# Shaping a nanobody against a GFA family protein

The target is a GFA family protein from Sphingomonas. The site considered here comprises a proline-rich loop near the start of the chain, a short helix and neighbouring strands.

Target sequence: MSVRPTNIELPGPSPAVVACHCIACQRRSGSPFGVLAYYPEDLLTVAGEGKRFERATDEGNRFETVFCPECGSTVYGRTAKHPSMIGVAVGAIADPAFPAPVRSVWEESMHHWVTLPREVQHFAKGRV

Starting nanobody (VHH): QLQLVESGGGLVQAGGSLRLSCTASGSAALMGWFRQGPGKEREFVASIIVSYGRTYYVDSVKGRFTISRDNAKNTLYLQMNSLKSEDTAVYYCAAIAGYEDDSKAHWGKGTRVTVSS

Backbone model:
């Protein structure tokens, strides 16, 4: 499946879909939480142009995002903590049938009105 | 460590058919086929979600290729019909073993498919 607005080919849905409620993910997504689908980098085929943005995480690791310069949408991100993994923004996939999150992390900054699927694994801070 | 062994590649005339196999040494959450043509980057071809059986295909192979899996044999198949010269590539089996933080891609050594005019 292709990820718009950039040319990323995915090998289907990821088994590692994560909702993140940290303030940085809220700001990056422009929404109450961000949702990334994680893939091993070497399963992705990336073509086309994207702009890079890098920040430090609260834990001191580097986090890089790539966004479309034509529409501003975040396409994917990666962190030095997991250098072989790419988090693809589920909103950039734009597929309503995409699987639900399996984990919900950084719930200490979760908006009080957000409800997630019953099966989701909940974390106050980062993942295990 | 998950090991993947492909077989079934060969030389085939355009319009012909070929079936690739990939035997896995253990469980996988996602399995798929990738290919790398001469002078090209590796590209996704087809995948299957093992627990749901849901399949995905790159547009250029839809209607011509069928991915399937035999759970009892731990074997992934790619049935390739109506082959074109553009399908010439080394085909790689790939898998993600699970959902843990150590989820990494596992790759076979590849099997060569040549489609002649």
């Amino acid at each position: 499946m292709s990820v718009r607005p950039t040319n990323i080919e995915l090998p289907g849905p990821s088994p590692a879909v994560v909702a993140c409620h940290c303030i940085a993910c809220q700001r990056r997504s422009g929404s109450p939480f961000g949702v990334l689908a994680y893939y091993p980098e070497d399963l992705l085929t990336v073509a086309g142009e994207g702009k890079r943005f890098e920040r430090a995480t609260d834990e001191g690791n580097r986090f890089e995002t790539v966004f479309c310069p034509e529409c501003g949408s975040t396409v994917y991100g990666r962190t030095a903590k997991h250098p072989s993994m790419i988090g693809v923004a589920v909103g950039a996939i734009a597929d309503p049938a995409f699987p639900a999150p399996v984990r919900s992390v950084w719930e200490e900054s979760m908006h009080h009105w957000v409800t997630l699927p019953r099966e989701v694994q909940h974390f106050a801070k980062g993942r295990v | 460590q998950l090991q993947l062994v492909e077989s079934g590649g060969g030389l085939v005339q355009a319009g012909g058919s070929l079936r690739l196999s990939c035997t896995a040494s253990g469980s996988a959450a996602l399995m798929g086929w990738f290919r790398q043509g001469p002078g090209k980057e590796r590209e996704f071809v087809a995948s299957i979600i093992v627990s749901y059986g849901r399949t995905y295909y790159v547009d250029s192979v839809k209607g011509r290729f069928t991915i399937s899996r035999d759970n009892a044999k731990n074997t992934l198949y790619l049935q390739m019909n109506s082959l074109k010269s553009e399908d010439t590539a080394v085909y790689y089996c790939a898998a993600i073993a699970g959902y843990e933080d150590d989820s990494k891609a596992h790759w076979g050594k590849g099997t060569r498919v040549t489609v002649s005019s």

All structures and binding outcomes here are computed rather than measured, and may be mistaken. Residues are numbered sequentially along each chain, not by an antibody scheme. Each mutant is built on and compared with the reference, the best design so far.

## 1. Position 29

The binder's Ala29 just grazes target Pro15. True or false: with tyrosine in place of Ala29, predicted binding falls below that of the starting design.

Result: False; it is far better, and this mutant becomes the reference. Tyr29 lies against target Pro13, Ser14 and Pro15. Aromatic rings stack well on prolines, which probably outweighs the lost salt bridge between binder Asp101 and target Arg127.

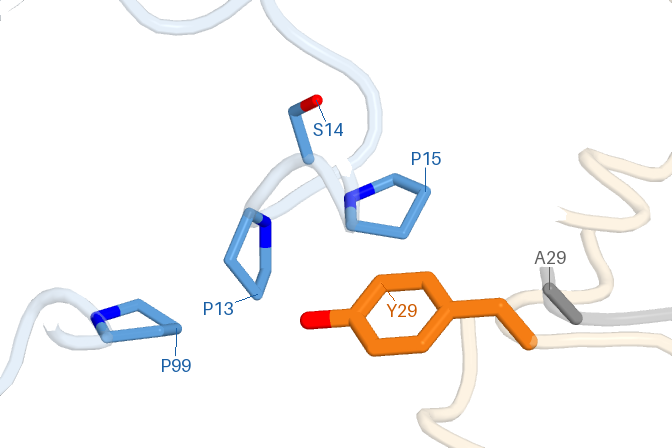
Tyrosine (orange) in place of Ala29 (gray), with target Pro13, Ser14 and Pro15 in blue. Only one of the repeated predictions is pictured each time, with dashes for its possible hydrogen bonds; the text follows the consensus of the predictions, so the two can differ.

## 2. Positions 96 and 105

Binder Ile96 touches target Pro15 and Leu43, while Ala105 touches target Pro40 and Leu43. Would a mutant with phenylalanine in place of Ile96 and tyrosine in place of Ala105 be preferred?

Result: No, the reference is predicted to bind far better. The mutant cannot be placed reliably on the target. The rings may overcrowd this patch, but neither change is tested alone.

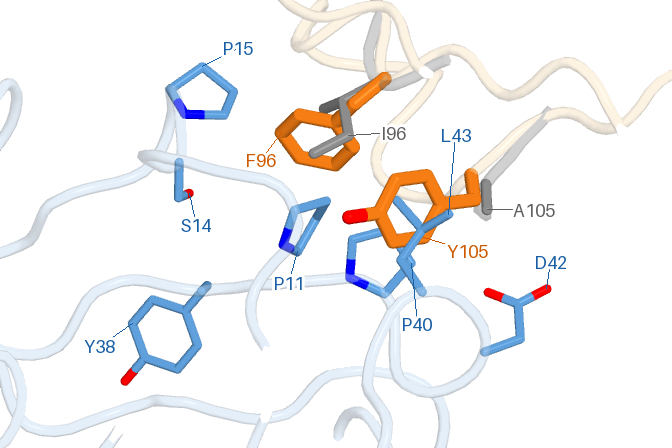
Phe96 and Tyr105 laid onto the reference pose, near target Pro15, Pro40 and Leu43.

## 3. Position 101

Binder Asp101 now lacks a steady target contact. Good or bad for binding: leucine in place of Asp101?

Result: Neither, by prediction, so the reference stays. Leu101 meets target Tyr38 and His82, and binder Tyr99 gains a backbone hydrogen bond to target Arg103. Extra contacts do not always make a better design.

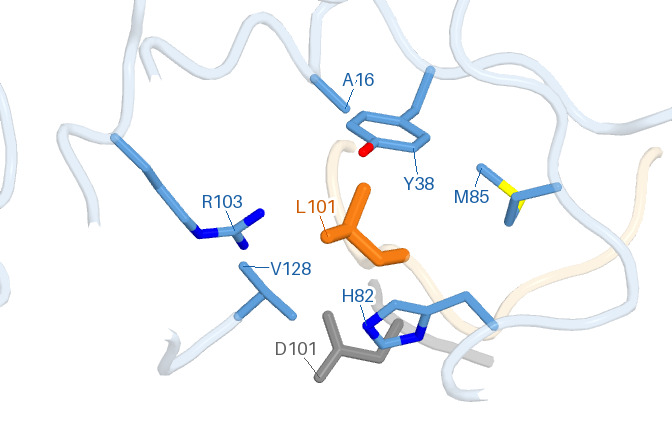
Leucine in place of Asp101, with target Tyr38, His82 and Arg103.

## 4. Positions 29 and 47

Binder Tyr29 covers target Pro13 to Pro15, and binder Ser47 hydrogen-bonds to the backbone of target Pro11. With asparagine in place of Tyr29 and methionine in place of Ser47, would you expect a stronger or weaker binder?

Result: Far weaker in the prediction, with no trustworthy bound structure. Losing the ring, the hydroxyl or both could be responsible.

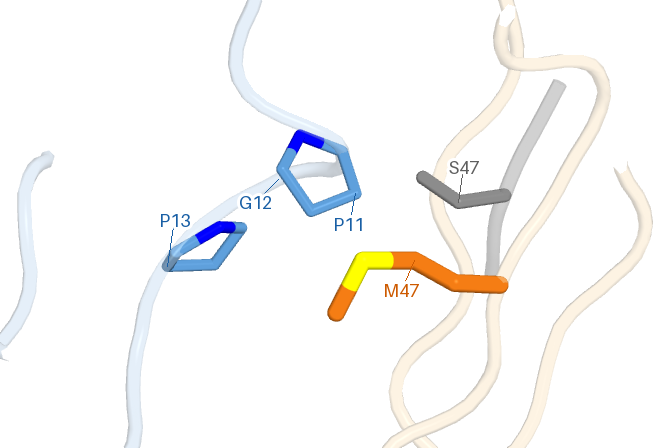
Methionine in place of Ser47, with target Pro11, Gly12 and Pro13.

## 5. Positions 54 and 101

Binder Arg54 brushes target Asp95 and Ala97, while binder Asp101 has no lasting partner. How would tyrosine in place of Arg54 and lysine in place of Asp101 affect the bound state?

Result: The modelled complex is greatly destabilised, and its arrangement is uncertain. Lysine might be repelled by target Arg127, or a weak attraction to target Asp95 might be lost.

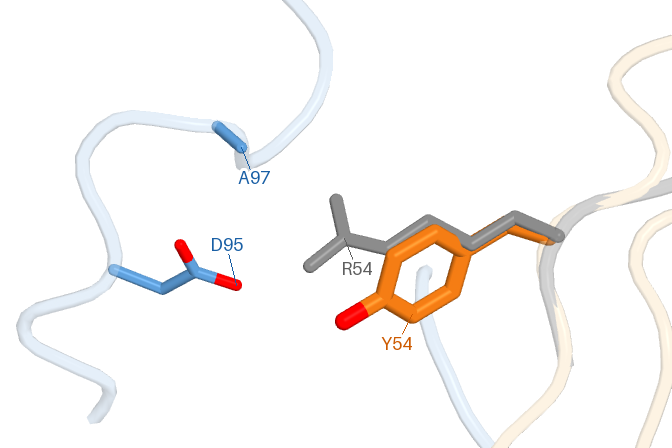
Tyrosine in place of Arg54, laid onto the reference pose, with target Asp95 and Ala97.

## 6. Position 52

Binder Tyr52 makes no consistent contact with the target. Does aspartate in place of Tyr52 improve, impair or maintain binding?

Result: It improves predicted binding, and Asp52 is carried forward. The aspartate has no steady contact either. The salt bridge from binder Asp101 to target Arg127 returns, while binder Tyr29, Ile96 and Ala105 lose touch with target Ser14, Pro15 and Pro40, respectively. These shifts do not clearly explain the gain.

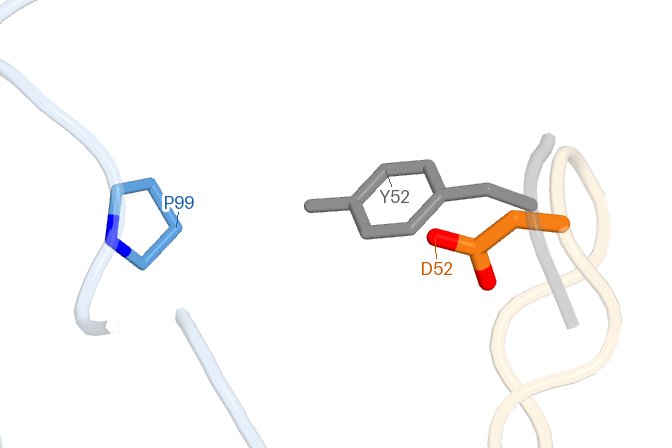
Aspartate in place of Tyr52, with target Pro99.

## 7. Position 47

Binder Ser47 still hydrogen-bonds to the backbone of target Pro11. True or false: with methionine in place of Ser47, predicted binding falls below that of the reference.

Result: True, and by a wide margin, with no dependable pose. This time the change stands alone. Methionine lacks the hydroxyl and is probably too long to sit so near the target backbone.

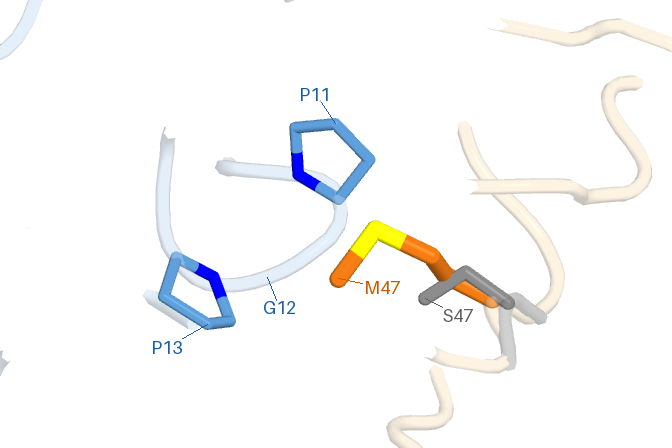
Methionine in place of Ser47, laid onto the reference pose beside target Pro11 to Pro13.

## 8. Position 29

In the current reference, binder Tyr29 rests on target Pro15. Would a mutant with isoleucine in place of Tyr29 be preferred?

Result: No; neither is predicted to bind better, so tyrosine stays. Ile29 only skims target Pro15. A substantial nonpolar surface may matter more here than a ring, though the contacts leave this unsettled.

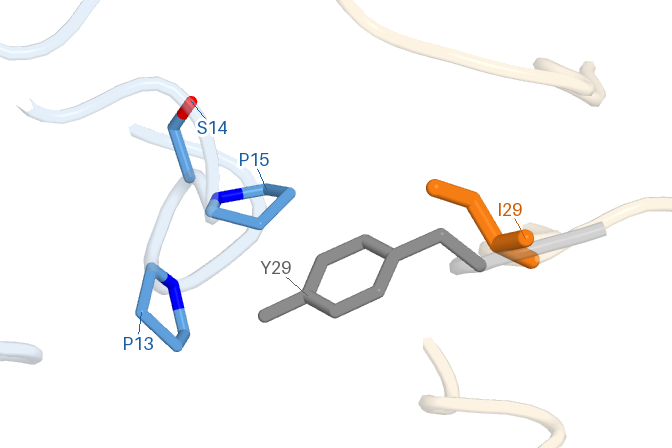
Isoleucine in place of Tyr29, with target Pro13, Ser14 and Pro15.

## 9. Positions 49 and 99

Binder Ile49 sits against target Pro13, and binder Tyr99 against target Pro15 and Ala16. Good or bad for binding: glutamate in place of Ile49 and isoleucine in place of Tyr99?

Result: Very bad, by prediction, and no convincing complex emerges. Burying a charge against proline is a plausible cause, but the two changes are not separated.

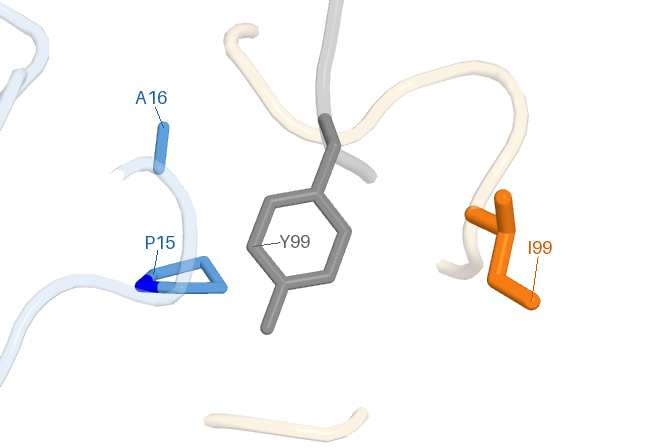
Isoleucine in place of Tyr99, laid onto the reference pose, with target Pro15 and Ala16.

## 10. Position 103

Binder Ser103 lightly touches target Pro40, Ser84 and Met85. Would tyrosine in place of Ser103 make a stronger or weaker binder?

Result: Neither; computed binding is comparable, and serine stays. Tyr103 reaches target Pro15 and Ala16, while binder Tyr29 regains target Pro13 and Ser14, hydrogen-bonding to the proline's backbone. These gains may be offset as binder Asp101 parts from target His82 and Arg127.

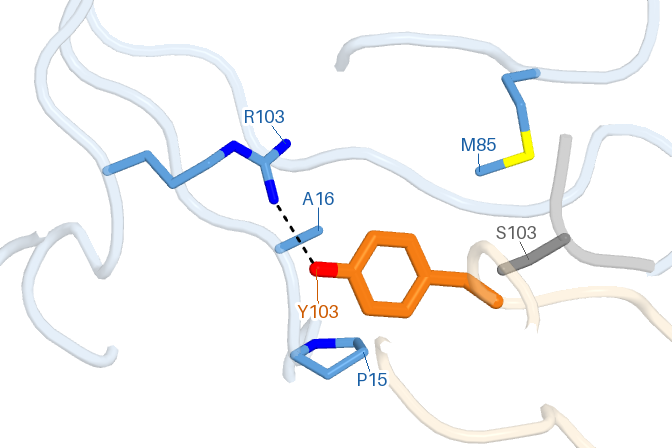
Tyrosine in place of Ser103, with target Pro15, Ala16 and Met85.

## 11. Position 99

Binder Tyr99 leans on target Pro15 and Ala16. How would you characterise the impact of leucine in place of Tyr99 on the bound state?

Result: Its predicted stability is essentially unaltered, so the reference stands. Leu99 keeps the contact with target Ala16 but not Pro15, and binder Tyr29 gains a hydrogen bond to the backbone of target Pro13. The ring at 99 appears dispensable.

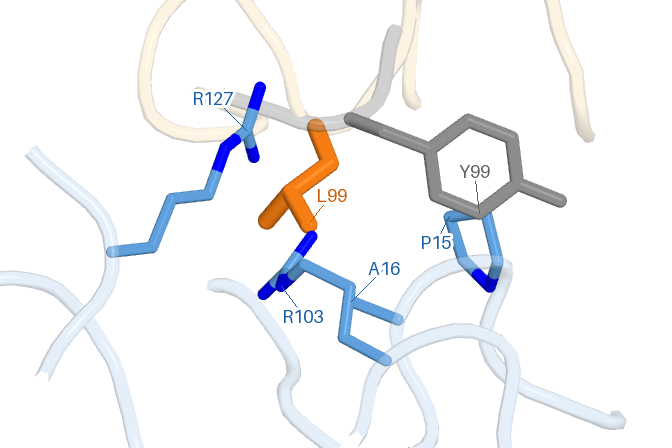
Leucine in place of Tyr99, with target Pro15, Ala16 and Arg103.

## 12. Position 49

Binder Ile49 presses against target Pro13. Would you estimate that methionine in place of Ile49 improves, impairs or maintains binding?

Result: It is expected to maintain binding, and isoleucine stays. Met49 meets the same proline, suggesting that either nonpolar shape can serve.

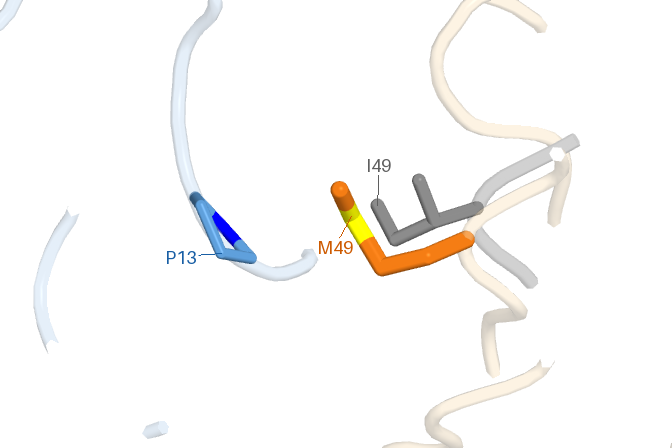
Methionine in place of Ile49, with target Pro13.

## 13. Positions 47 and 99

Binder Ser47 hydrogen-bonds to target Pro11, and binder Tyr99 contacts target Pro15 and Ala16. True or false: with valine in place of Ser47 and alanine in place of Tyr99, predicted binding falls below that of the reference.

Result: True; it falls a long way, leaving no reliable pose. Valine cannot make serine's side-chain hydrogen bond and alanine offers little packing surface, so either could contribute.

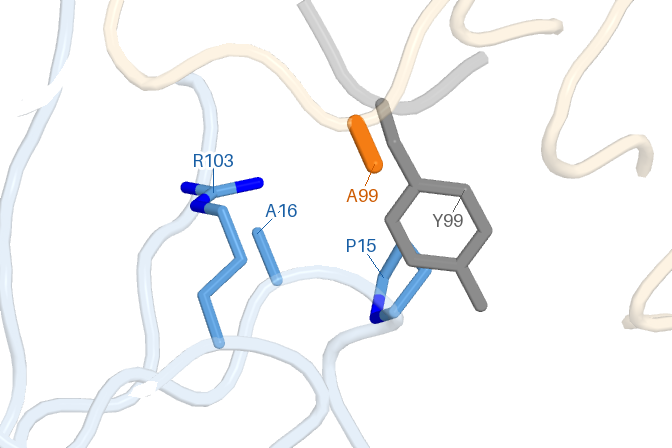
Alanine in place of Tyr99, with target Pro15, Ala16 and Arg103.

## 14. Positions 99 and 102

Binder Tyr99 contacts target Pro15 and Ala16, while binder Asp102 skirts target Lys81, His82 and Ser84. Would a mutant with leucine in place of Tyr99 and valine in place of Asp102 be preferred?

Result: Yes, it is predicted to bind better and becomes the reference. Leu99 meets target Ala16, Val102 and Arg103, and the binder's own Val102 nestles against target Pro15, Ala16 and Tyr38. Binder Asp101 loses its salt bridge. Since leucine alone is neutral, the gain probably comes from valine filling a nonpolar patch, perhaps with help from Leu99.

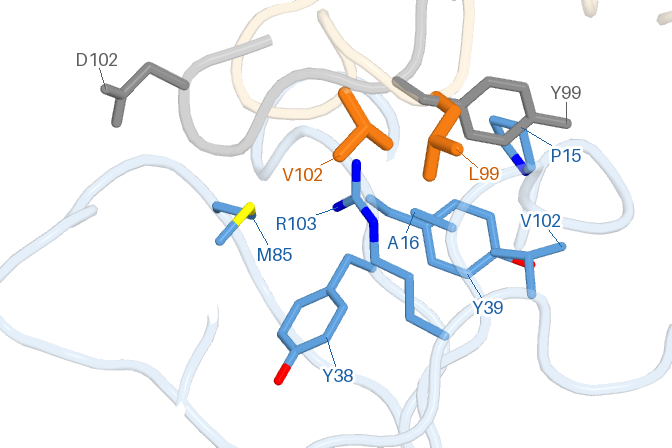
Leucine in place of Tyr99 and valine in place of Asp102, with target Pro15, Ala16, Tyr38 and Arg103.

## 15. Position 54

Binder Arg54 now just reaches target Pro13. Good or bad for binding: leucine in place of Arg54?

Result: Neither, according to the prediction, and arginine stays. Leu54 finds no stable contact, so this position seems peripheral.

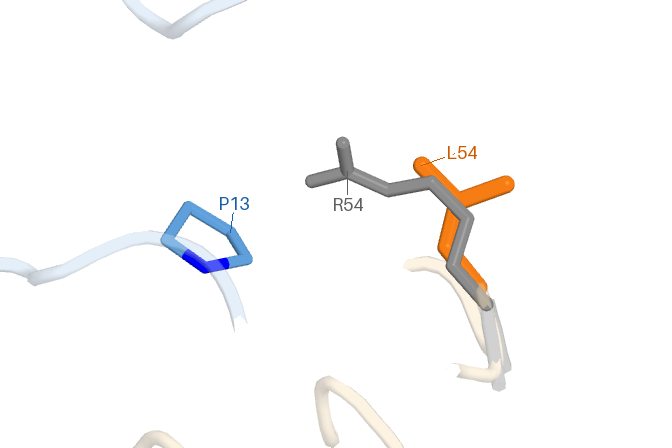
Leucine in place of Arg54, with target Pro13.

## 16. Positions 47 and 99

Binder Ser47 holds the backbone of target Pro11, and binder Leu99 contacts target Ala16, Val102 and Arg103. Would histidine in place of Ser47 and tyrosine in place of Leu99 give a stronger or weaker binder?

Result: Much weaker, as computed, with no credible placement. Suspicion falls on histidine, since every mutant lacking Ser47 fares badly. However, the earlier designs that tolerate Tyr99 lack the binder's Val102, so tyrosine may share the blame.

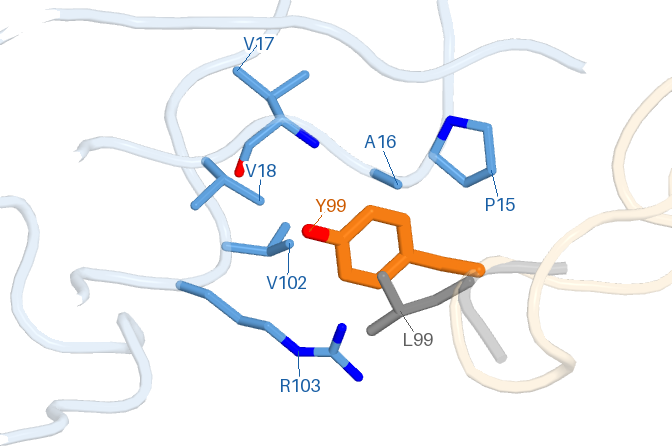
Tyrosine in place of Leu99, laid onto the reference pose, with target Ala16, Val102 and Arg103.

## 17. Position 30

Binder Leu30 lies against target Pro11. How would tryptophan in place of Leu30 affect the bound state?

Result: It is predicted to be greatly destabilised, so leucine stays. Trp30 touches target Pro11, Pro15 and Leu43, but binder Tyr29 loses target Pro13 and Ser14, and binder Phe44 loses target Glu9. The bulky ring probably disturbs how its neighbours meet the loop.

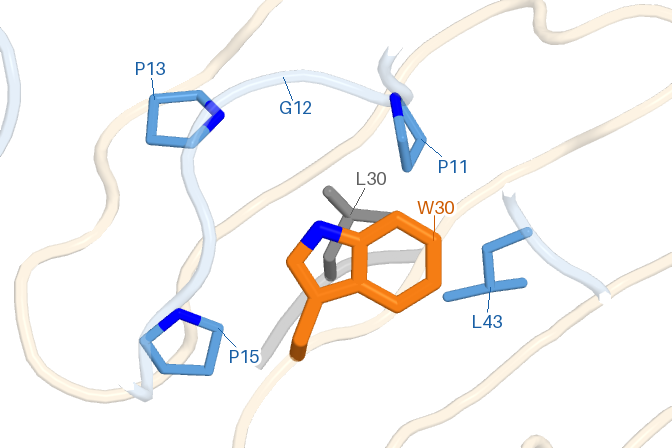
Tryptophan in place of Leu30, with target Pro11, Pro13, Pro15 and Leu43.

## What this target wants

The best design is mutant 14, which carries Tyr29, Asp52, Leu99 and Val102 and is predicted to bind far better than the start.

Final sequence: QLQLVESGGGLVQAGGSLRLSCTASGSAYLMGWFRQGPGKEREFVASIIVSDGRTYYVDSVKGRFTISRDNAKNTLYLQMNSLKSEDTAVYYCAAIAGLEDVSKAHWGKGTRVTVSS

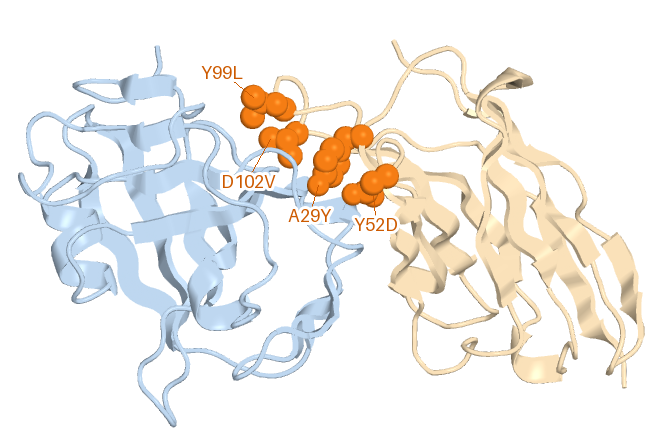
The final complex, with the target pale blue, the binder pale orange and the changed side chains as orange spheres.

The predictions favor nonpolar cover for the target's proline-rich loop. In the confidently modelled final interface, binder Leu30 and Phe44 meet target Pro11, binder Ile49 and Tyr56 meet target Pro13, and binder Tyr29 spans target Pro13 to Pro15. Binder Phe34, Ile96, Ala105 and Trp107 gather around target Leu43. Binder Glu100 adds salt bridges to target Arg103 and Arg127, though their value is untested.

On the binder, the favored choices are serine at 47 for its hydrogen bond to the target backbone, tyrosine or isoleucine at 29, isoleucine or methionine at 49, and valine at 102 paired with leucine at 99. Aspartate at 52 helps for unclear reasons.

The predictions argue against replacing Ser47 or putting tryptophan at 30. Less certainly, because these changes come in pairs, they also discourage rings at both 96 and 105, a charge at 49, and Tyr54 combined with Lys101.